A glutamine juts from a helix on the target, with a shelf of valines and an isoleucine beside it, offering a hydrogen-bonding group right next to a greasy surface. The target is a bacterial NACHT-NTPase and P-loop NTPases N-terminal domain-containing protein, and the binder is a helical miniprotein of 90 residues. Nothing here has been tested at the bench: structures and binding effects alike are computed.

Target sequence: MVDIATIIAAIGAATSAIELFDKMADQIERFITKRPTPDVPKEHRLKIEKSDADIVASSHGQVVQRITAQDLVNLPPSQLQHIKVLEQSMENHYAVWSQVYPQLALMDSPVQKARVEQQLRGIVVGMKGDLEGILSFLESCGIHLDDHYMHIRHLVGQQ

Starting binder: SEEKKEKKRKSAEELAEQGLKALKKGGNNVQLAQNQILLAILIAPDVPKEKLEEMYEKGKEVIKDPEFKKQLEEAYEELKKEYEEEKKKQ

A model of the two together, with the target as the first chain:
Amino acid sequence: MVDIATIIAAIGAATSAIELFDKMADQIERFITKRPTPDVPKEHRLKIEKSDADIVASSHGQVVQRITAQDLVNLPPSQLQHIKVLEQSMENHYAVWSQVYPQLALMDSPVQKARVEQQLRGIVVGMKGDLEGILSFLESCGIHLDDHYMHIRHLVGQQ
Amino acid sequence: SEEKKEKKRKSAEELAEQGLKALKKGGNNVQLAQNQILLAILIAPDVPKEKLEEMYEKGKEVIKDPEFKKQLEEAYEELKKEYEEEKKKQ
């Protein structure tokens, strides 16, 4: 049996993980491609966020989907707990990425830079797993992911 | 440039402290913790030799993945050589 507080916590974890990844997305894209990528304008991006006990998806500033915590009472408790684990993992990856990625511009040694880049690629691979699990959760809740999230899946899958 | 080196040294000291905290804390994300320990050593070439050795010894005790342990040993030995080479220049 799954209570509403557990569902609300999972929604918060999922949306927080997405927000953390979005903060790194441009940096990760530059790191992988070595150039800015033309992408979908931010006003076209589906914005997924928590609103009280709801998951709210918005496009162009208008709500296009709303899923309530009550709609999710039949989800497996293990899935809800897993989302919290994934969010914590994304927080941990975000902390390390934020500390290290800016240092690449400060490095003069090509050999040391390549070694740091190797470890950063491992971090992106770890985030791929977190993100895929979060996006799959959102889909199981009924959220229709847009081209922005499909681009993100493709981007991290290249690692 | 001296400003560029100062920023790298400061960031390396912060990452080294964070790496030590990650080793002591442990956690449920073992792969990331191992990445972080290795990164702390790789980006901290200016830490004192004694602190580098402390990080290395603690890393050896915590890291269980043989590939990460090998990379830790290689990074540590390379930094030791760089330290000895810089000492000869002085």

That glutamine is Q119. The binder lays its second helix across it and the neighboring V96, V100, V116 and I123, with helices 1 and 4 on the flanks. Each mutant is made from the template, meaning the best design so far, and compared with it. Replacements are always in the binder.

The first mutant is L32→H, at a helix 2 leucine nestled among the target's N92, H93, V96 and I123. It comes out far behind in the prediction, with no reliable placement on the target. Histidine is flatter and more polar than leucine, and probably suits the valine and isoleucine side of this pocket poorly.

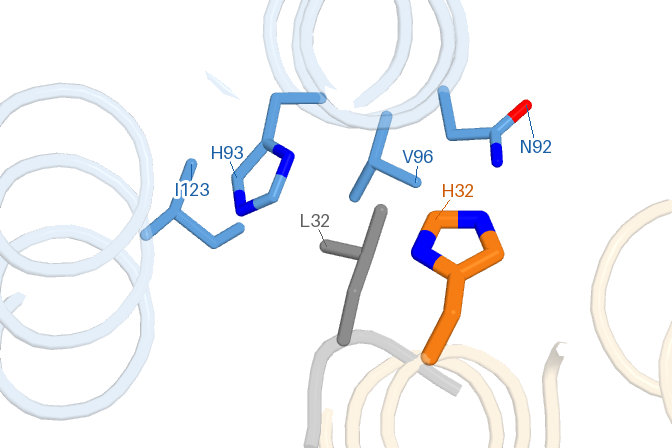
L32→H laid onto the template's pose, with the old side chain gray, the new one orange, and target N92, H93, V96 and I123 blue. Throughout, dashed lines are the polar contacts of just the one model drawn; the description keeps to bonds found in a majority of the models.

K4→L/L15→K alters helix 1, where K4 rests on the target's L106 and L15 on its Q99 and V100. The pair is computed to be strongly unfavorable, and no convincing complex emerges. Pressing a charge against V100 is a plausible cost, though the effects of the replacements cannot be separated.

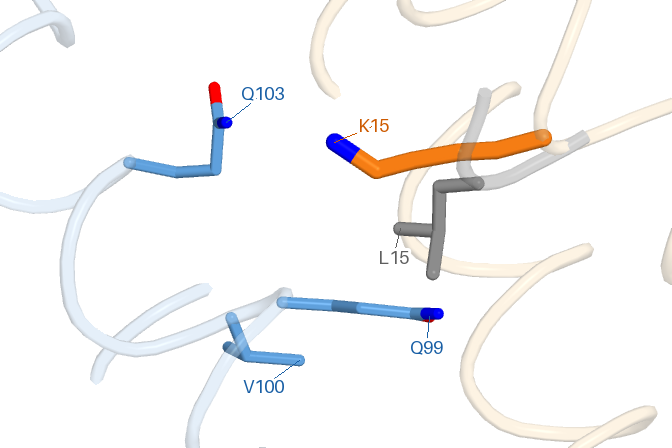
L15→K beside target Q99, V100 and Q103.

I43→L reshapes a helix 2 residue that only grazes the target's V100 and Q103. This mutant comes out ahead in the prediction and becomes the template. L43 settles against V100, Q103 and M107, while the binder's S11 gains a backbone hydrogen bond with target Q99. Leucine branches one carbon farther from the backbone than isoleucine, which likely puts the same bulk within better reach of the target.

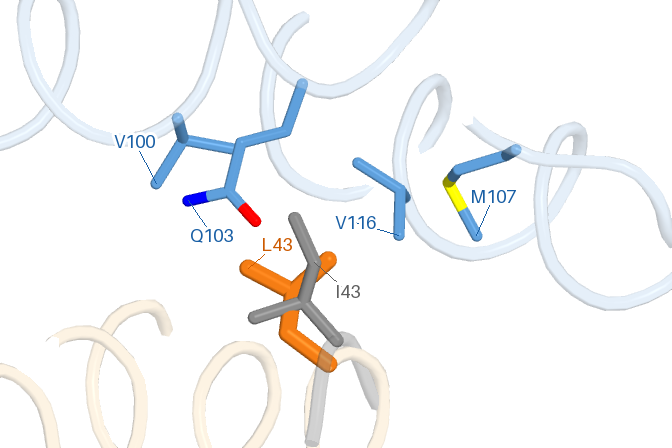
I43→L with target V100, Q103, M107 and V116.

In L38→D/E78→Y, the helix 2 leucine leans on target Q119, and the helix 4 glutamate lies at the edge of target V111 and Q112. The prediction puts this mutant far behind, without a dependable bound structure. Aspartate is short, charged and a poor helix former, so it may disrupt helix 2, but the bulky tyrosine could also contribute.

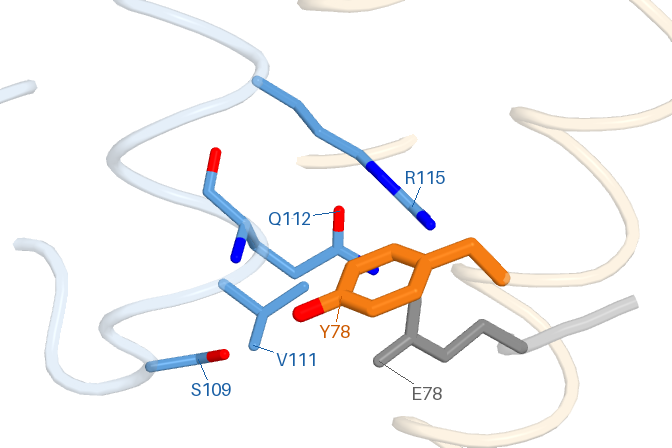
E78→Y laid onto the template's pose, near target S109, V111, Q112 and R115.

L15→Y/L42→Y puts aromatic rings where L15 meets the target's Q99 and V100 and where L42, on helix 2, meets its R115 and V116. The computed effect is very unfavorable. How this mutant would dock is uncertain, but one or both tyrosines may be too large for spaces that accommodate leucine.

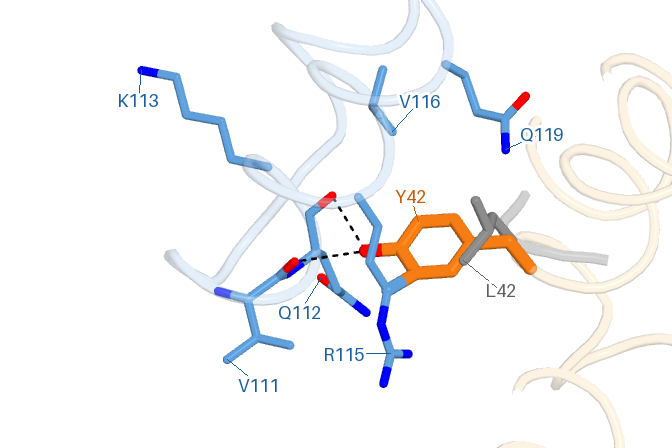
L42→Y among target Q112, R115, V116 and Q119.

Next comes K8→A/N35→Q. On helix 1, K8 brushes target L106, and on helix 2, N35 hydrogen-bonds to target Q119 and rests against I123. The combination is computed to be favorable, and both replacements join the template. A8 just reaches target Q103, while Q35 bonds to the backbone of Q119 as well as its side chain. Glutamine's extra methylene probably supplies the reach, although alanine may also help by steadying its helix.

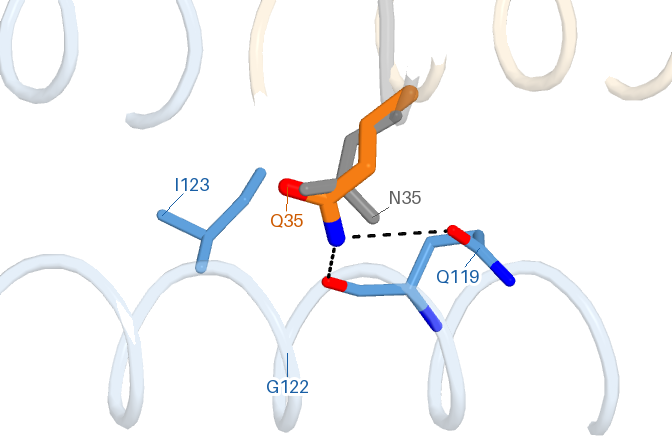
N35→Q with target Q119, G122 and I123.

L15→A/E74→D shortens the leucine covering target Q99 and V100, along with a helix 4 glutamate that skims target R115. It lands far behind in the prediction. A15 keeps only a faint touch on Q99, D74 has no lasting contact, and the binder's Q35 loses its bond to the Q119 side chain. Uncovering V100 is a likely cost. Every mutant that changes L15 has fared badly, though each carries a second replacement.

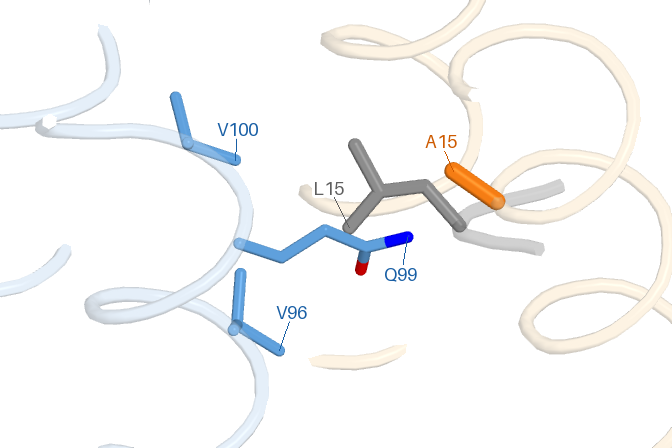
L15→A facing target V96, Q99 and V100.

L43→K/A75→S changes the leucine seated on the target's V100, Q103 and M107, plus a helix 4 alanine in light contact with its Q112 and R115. This is computed to be highly unfavorable, leaving no trustworthy docking arrangement. Lysine would presumably have to shed water to lie between valine and methionine, a costly move for a charged group. The serine's share is unknown.

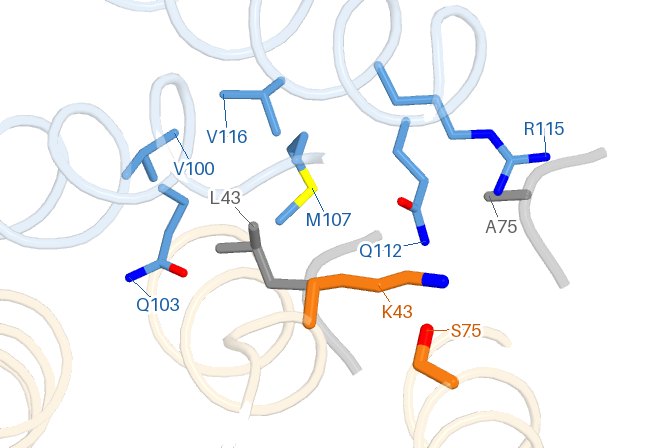
L43→K/A75→S with target V100, Q103, M107, Q112, R115 and V116.

A8→Y/F68→E involves marginal contacts: A8 with target Q103, and F68, on helix 4, with target Q119. The mutant falls far behind the template in the prediction. Y8 lies against target Q103 and L106, and the binder's E78 gains a salt bridge to R115, but E68 finds no steady partner and Q35 loses its hydrogen bonding to Q119. Perhaps the phenylalanine supports the binder's structure around Q119 in a way that glutamate cannot.

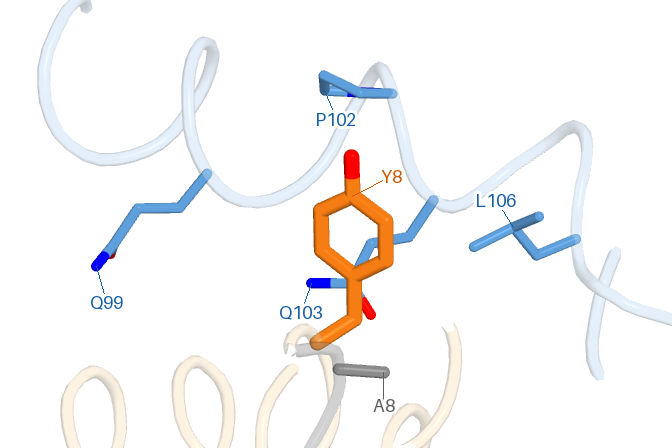
A8→Y near target Q99, P102, Q103 and L106.

With A8→K/L43→Y, the alanine near target Q103 reverts to lysine, and the leucine on target V100, Q103 and M107 becomes aromatic. The pair is computed to be very unfavorable. Y43 keeps the same partners, K8 grazes Q103 and L106, and the binder's E78 slips off target Q112. These modest shifts do not explain so large a drop, though a tyrosine hydroxyl may be awkward to bury here.

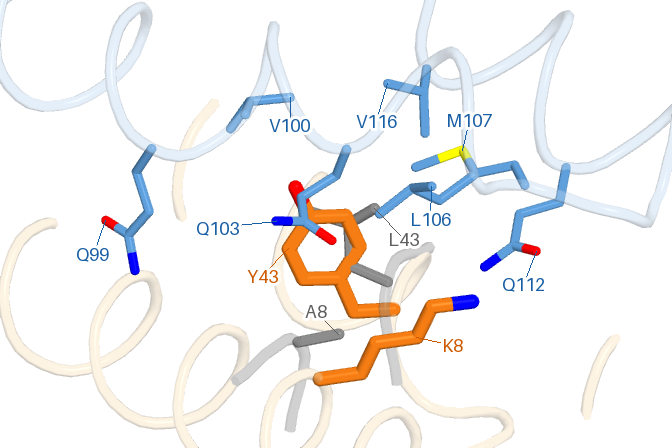
A8→K/L43→Y with target V100, Q103, L106 and M107.

Q71→Y replaces a helix 4 glutamine that hydrogen-bonds to target Q119. It comes out behind in the prediction. Y71 lies against target Q118 instead, and contacts shift elsewhere: the binder's L15 gains V96, for instance, while L43 loses M107. Making room for the rigid ring may nudge the whole binder into a poorer position.

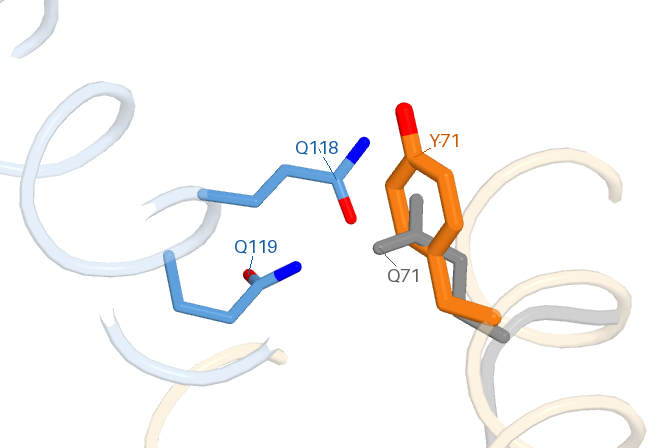
Q71→Y beside target Q118 and Q119.

In N29→Q/L79→I, the loop asparagine hydrogen-bonds to the target's S89 and N92, while the helix 4 leucine scarcely reaches its Q112. The computed result is unfavorable. Q29 holds on to S89 but not N92, and I79 remains peripheral. The shorter amide may fit this spot better, or isoleucine may sit less comfortably in the helix.

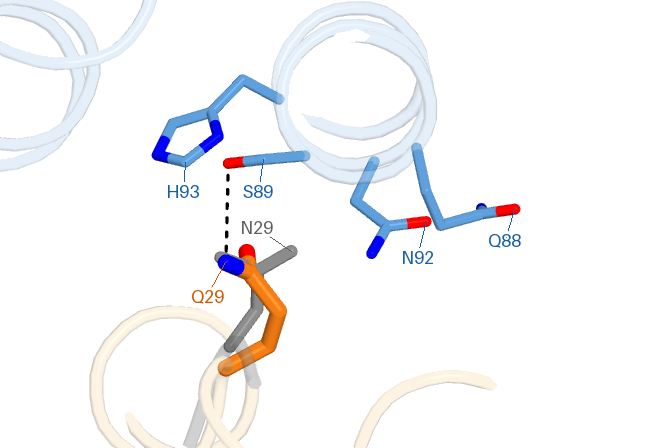
N29→Q with target Q88, S89, N92 and H93.

K4→W/S11→E returns to helix 1, where K4 now has no stable contact and S11 hydrogen-bonds to target Q103. The prediction places it behind the template. W4 spreads over target L106 and M107, and E11 touches Q103 without the hydrogen bond. The added greasy contact at the rim apparently does not make up for trading a small, bonded serine for a larger, charged residue.

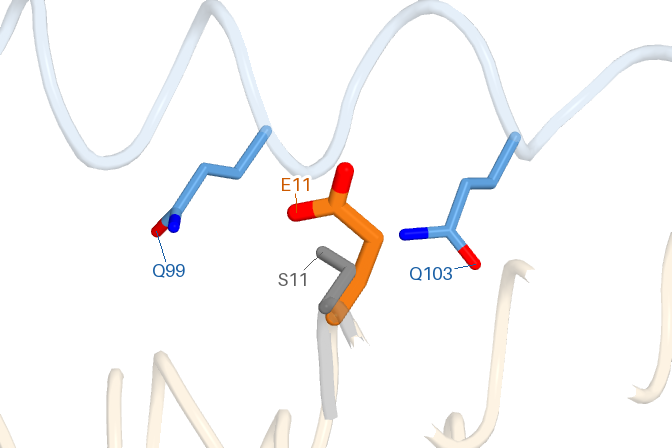
S11→E next to target Q99 and Q103.

Q35→A/L42→A trims helix 2, at the glutamine bonded to target Q119 and the leucine lying on target R115 and V116. It is computed to be unfavorable. A35 hardly meets Q119, A42 makes a backbone hydrogen bond with target Q112 in place of the leucine's packing, and the binder's L43 loses V100 and Q103. Alanine is probably too short for one or both jobs.

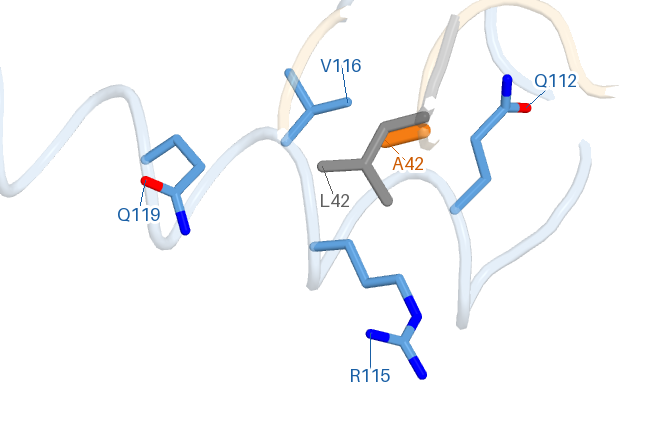
L42→A with target Q112, R115, V116 and Q119.

P45→K/Q71→M changes a loop proline with no regular target partner, together with the glutamine at 71 that bonds to target Q119. The mutant comes out ahead in the prediction, and both replacements are carried forward. K45 forms a salt bridge with target D108, whereas M71 only brushes Q118 and Q119. The binder's L42 and A75 also engage Q112, and its E82 hydrogen-bonds to S109. The new charge pair may draw this end of the binder closer, though neither replacement is tested alone. In this setting, the Q71 hydrogen bond appears dispensable.

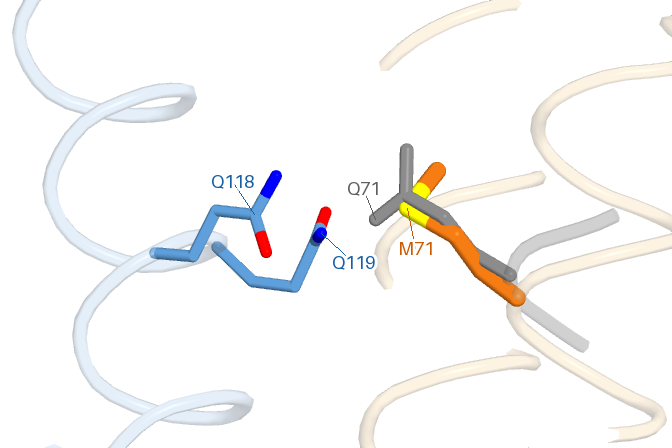
Q71→M beside target Q118 and Q119.

L32→S puts a small polar residue in place of the leucine surrounded by the target's N92, H93, V96 and I123. The replacement is computed to be unfavorable. S32 makes only glancing contact with N92 and V96, and farther away the binder's S11 loses its bond to Q103. Together with the histidine result, this suggests that the pocket needs filling with nonpolar bulk.

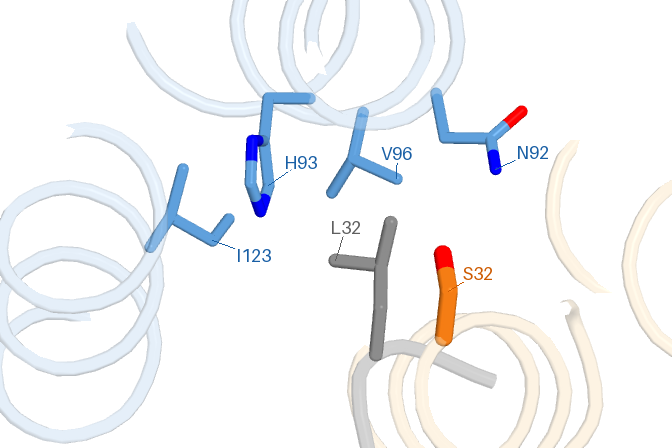
L32→S among target N92, H93, V96 and I123.

L43→F/F68→Q alters the leucine on target V100, Q103 and M107 and the phenylalanine at the fringe of target Q119. In the prediction, it falls behind. F43 keeps the leucine's partners and adds V116, and Q68 hydrogen-bonds to Q119. However, the binder's K45 loses its salt bridge to D108, and L42 and A75 let go of Q112. The larger ring at 43 may prop that end of the interface open, although losing F68 could matter too.

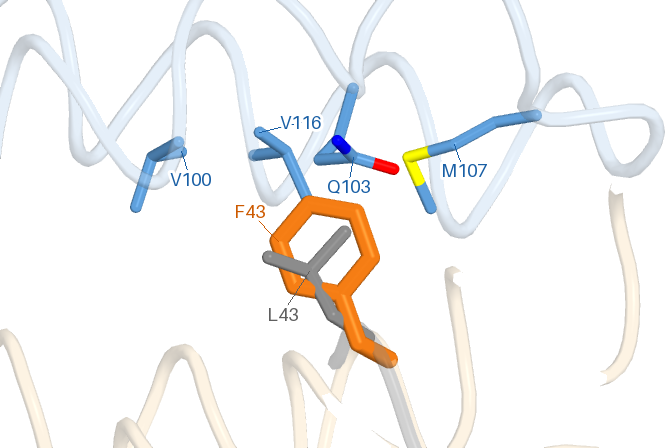
L43→F with target V100, Q103, M107 and V116.

The best design overall is K8→A/N35→Q/I43→L/P45→K/Q71→M. It comes out far ahead of the starting binder in the prediction, and its interface is modelled with confidence.

Final binder: SEEKKEKARKSAEELAEQGLKALKKGGNNVQLAQQQILLAILLAKDVPKEKLEEMYEKGKEVIKDPEFKKMLEEAYEELKKEYEEEKKKQ

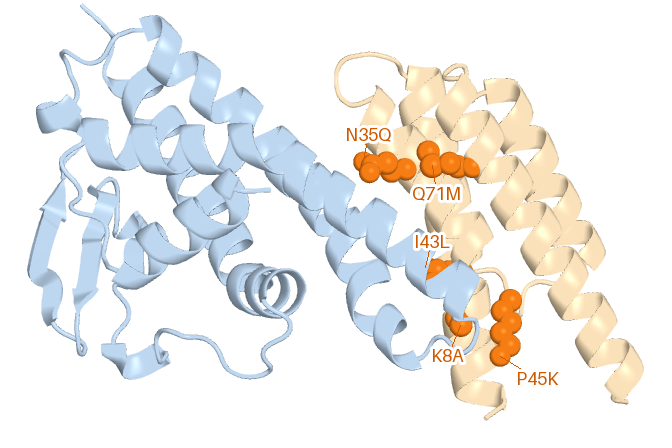
The final complex, with the target pale blue, the binder pale orange, and side chains that differ from the start as orange spheres.

Against this target, the predictions favor a stripe of leucines over the nonpolar shelf. On helix 2, L32 fills the pocket by the target's V96 and I123, L38 and L39 lie against Q119 with L39 also spanning V100 and V116, L42 covers R115 and V116, and L43 reaches V100 and M107. L15 closes in on Q99 and V100 from helix 1. The evidence is cleanest at binder positions 32 and 43, where single replacements favor leucine over histidine or serine at the former, and over isoleucine at the latter.

Around that stripe, the favored design uses polar side chains of suitable length: glutamine at 35 for the backbone and side chain of target Q119, serine at 11 for Q103, glutamine at 18 for Q99, lysine at 45 for D108, and glutamate at 82 for S109. The predictions argue against putting charges in the stripe, shrinking its leucines or swapping them for aromatic rings, although much of that evidence comes from paired replacements. Tyrosine at 71 is also disfavored. A new contact at the rim is best avoided when it comes at the expense of the central leucine packing or the hydrogen bonds from Q35 and S11.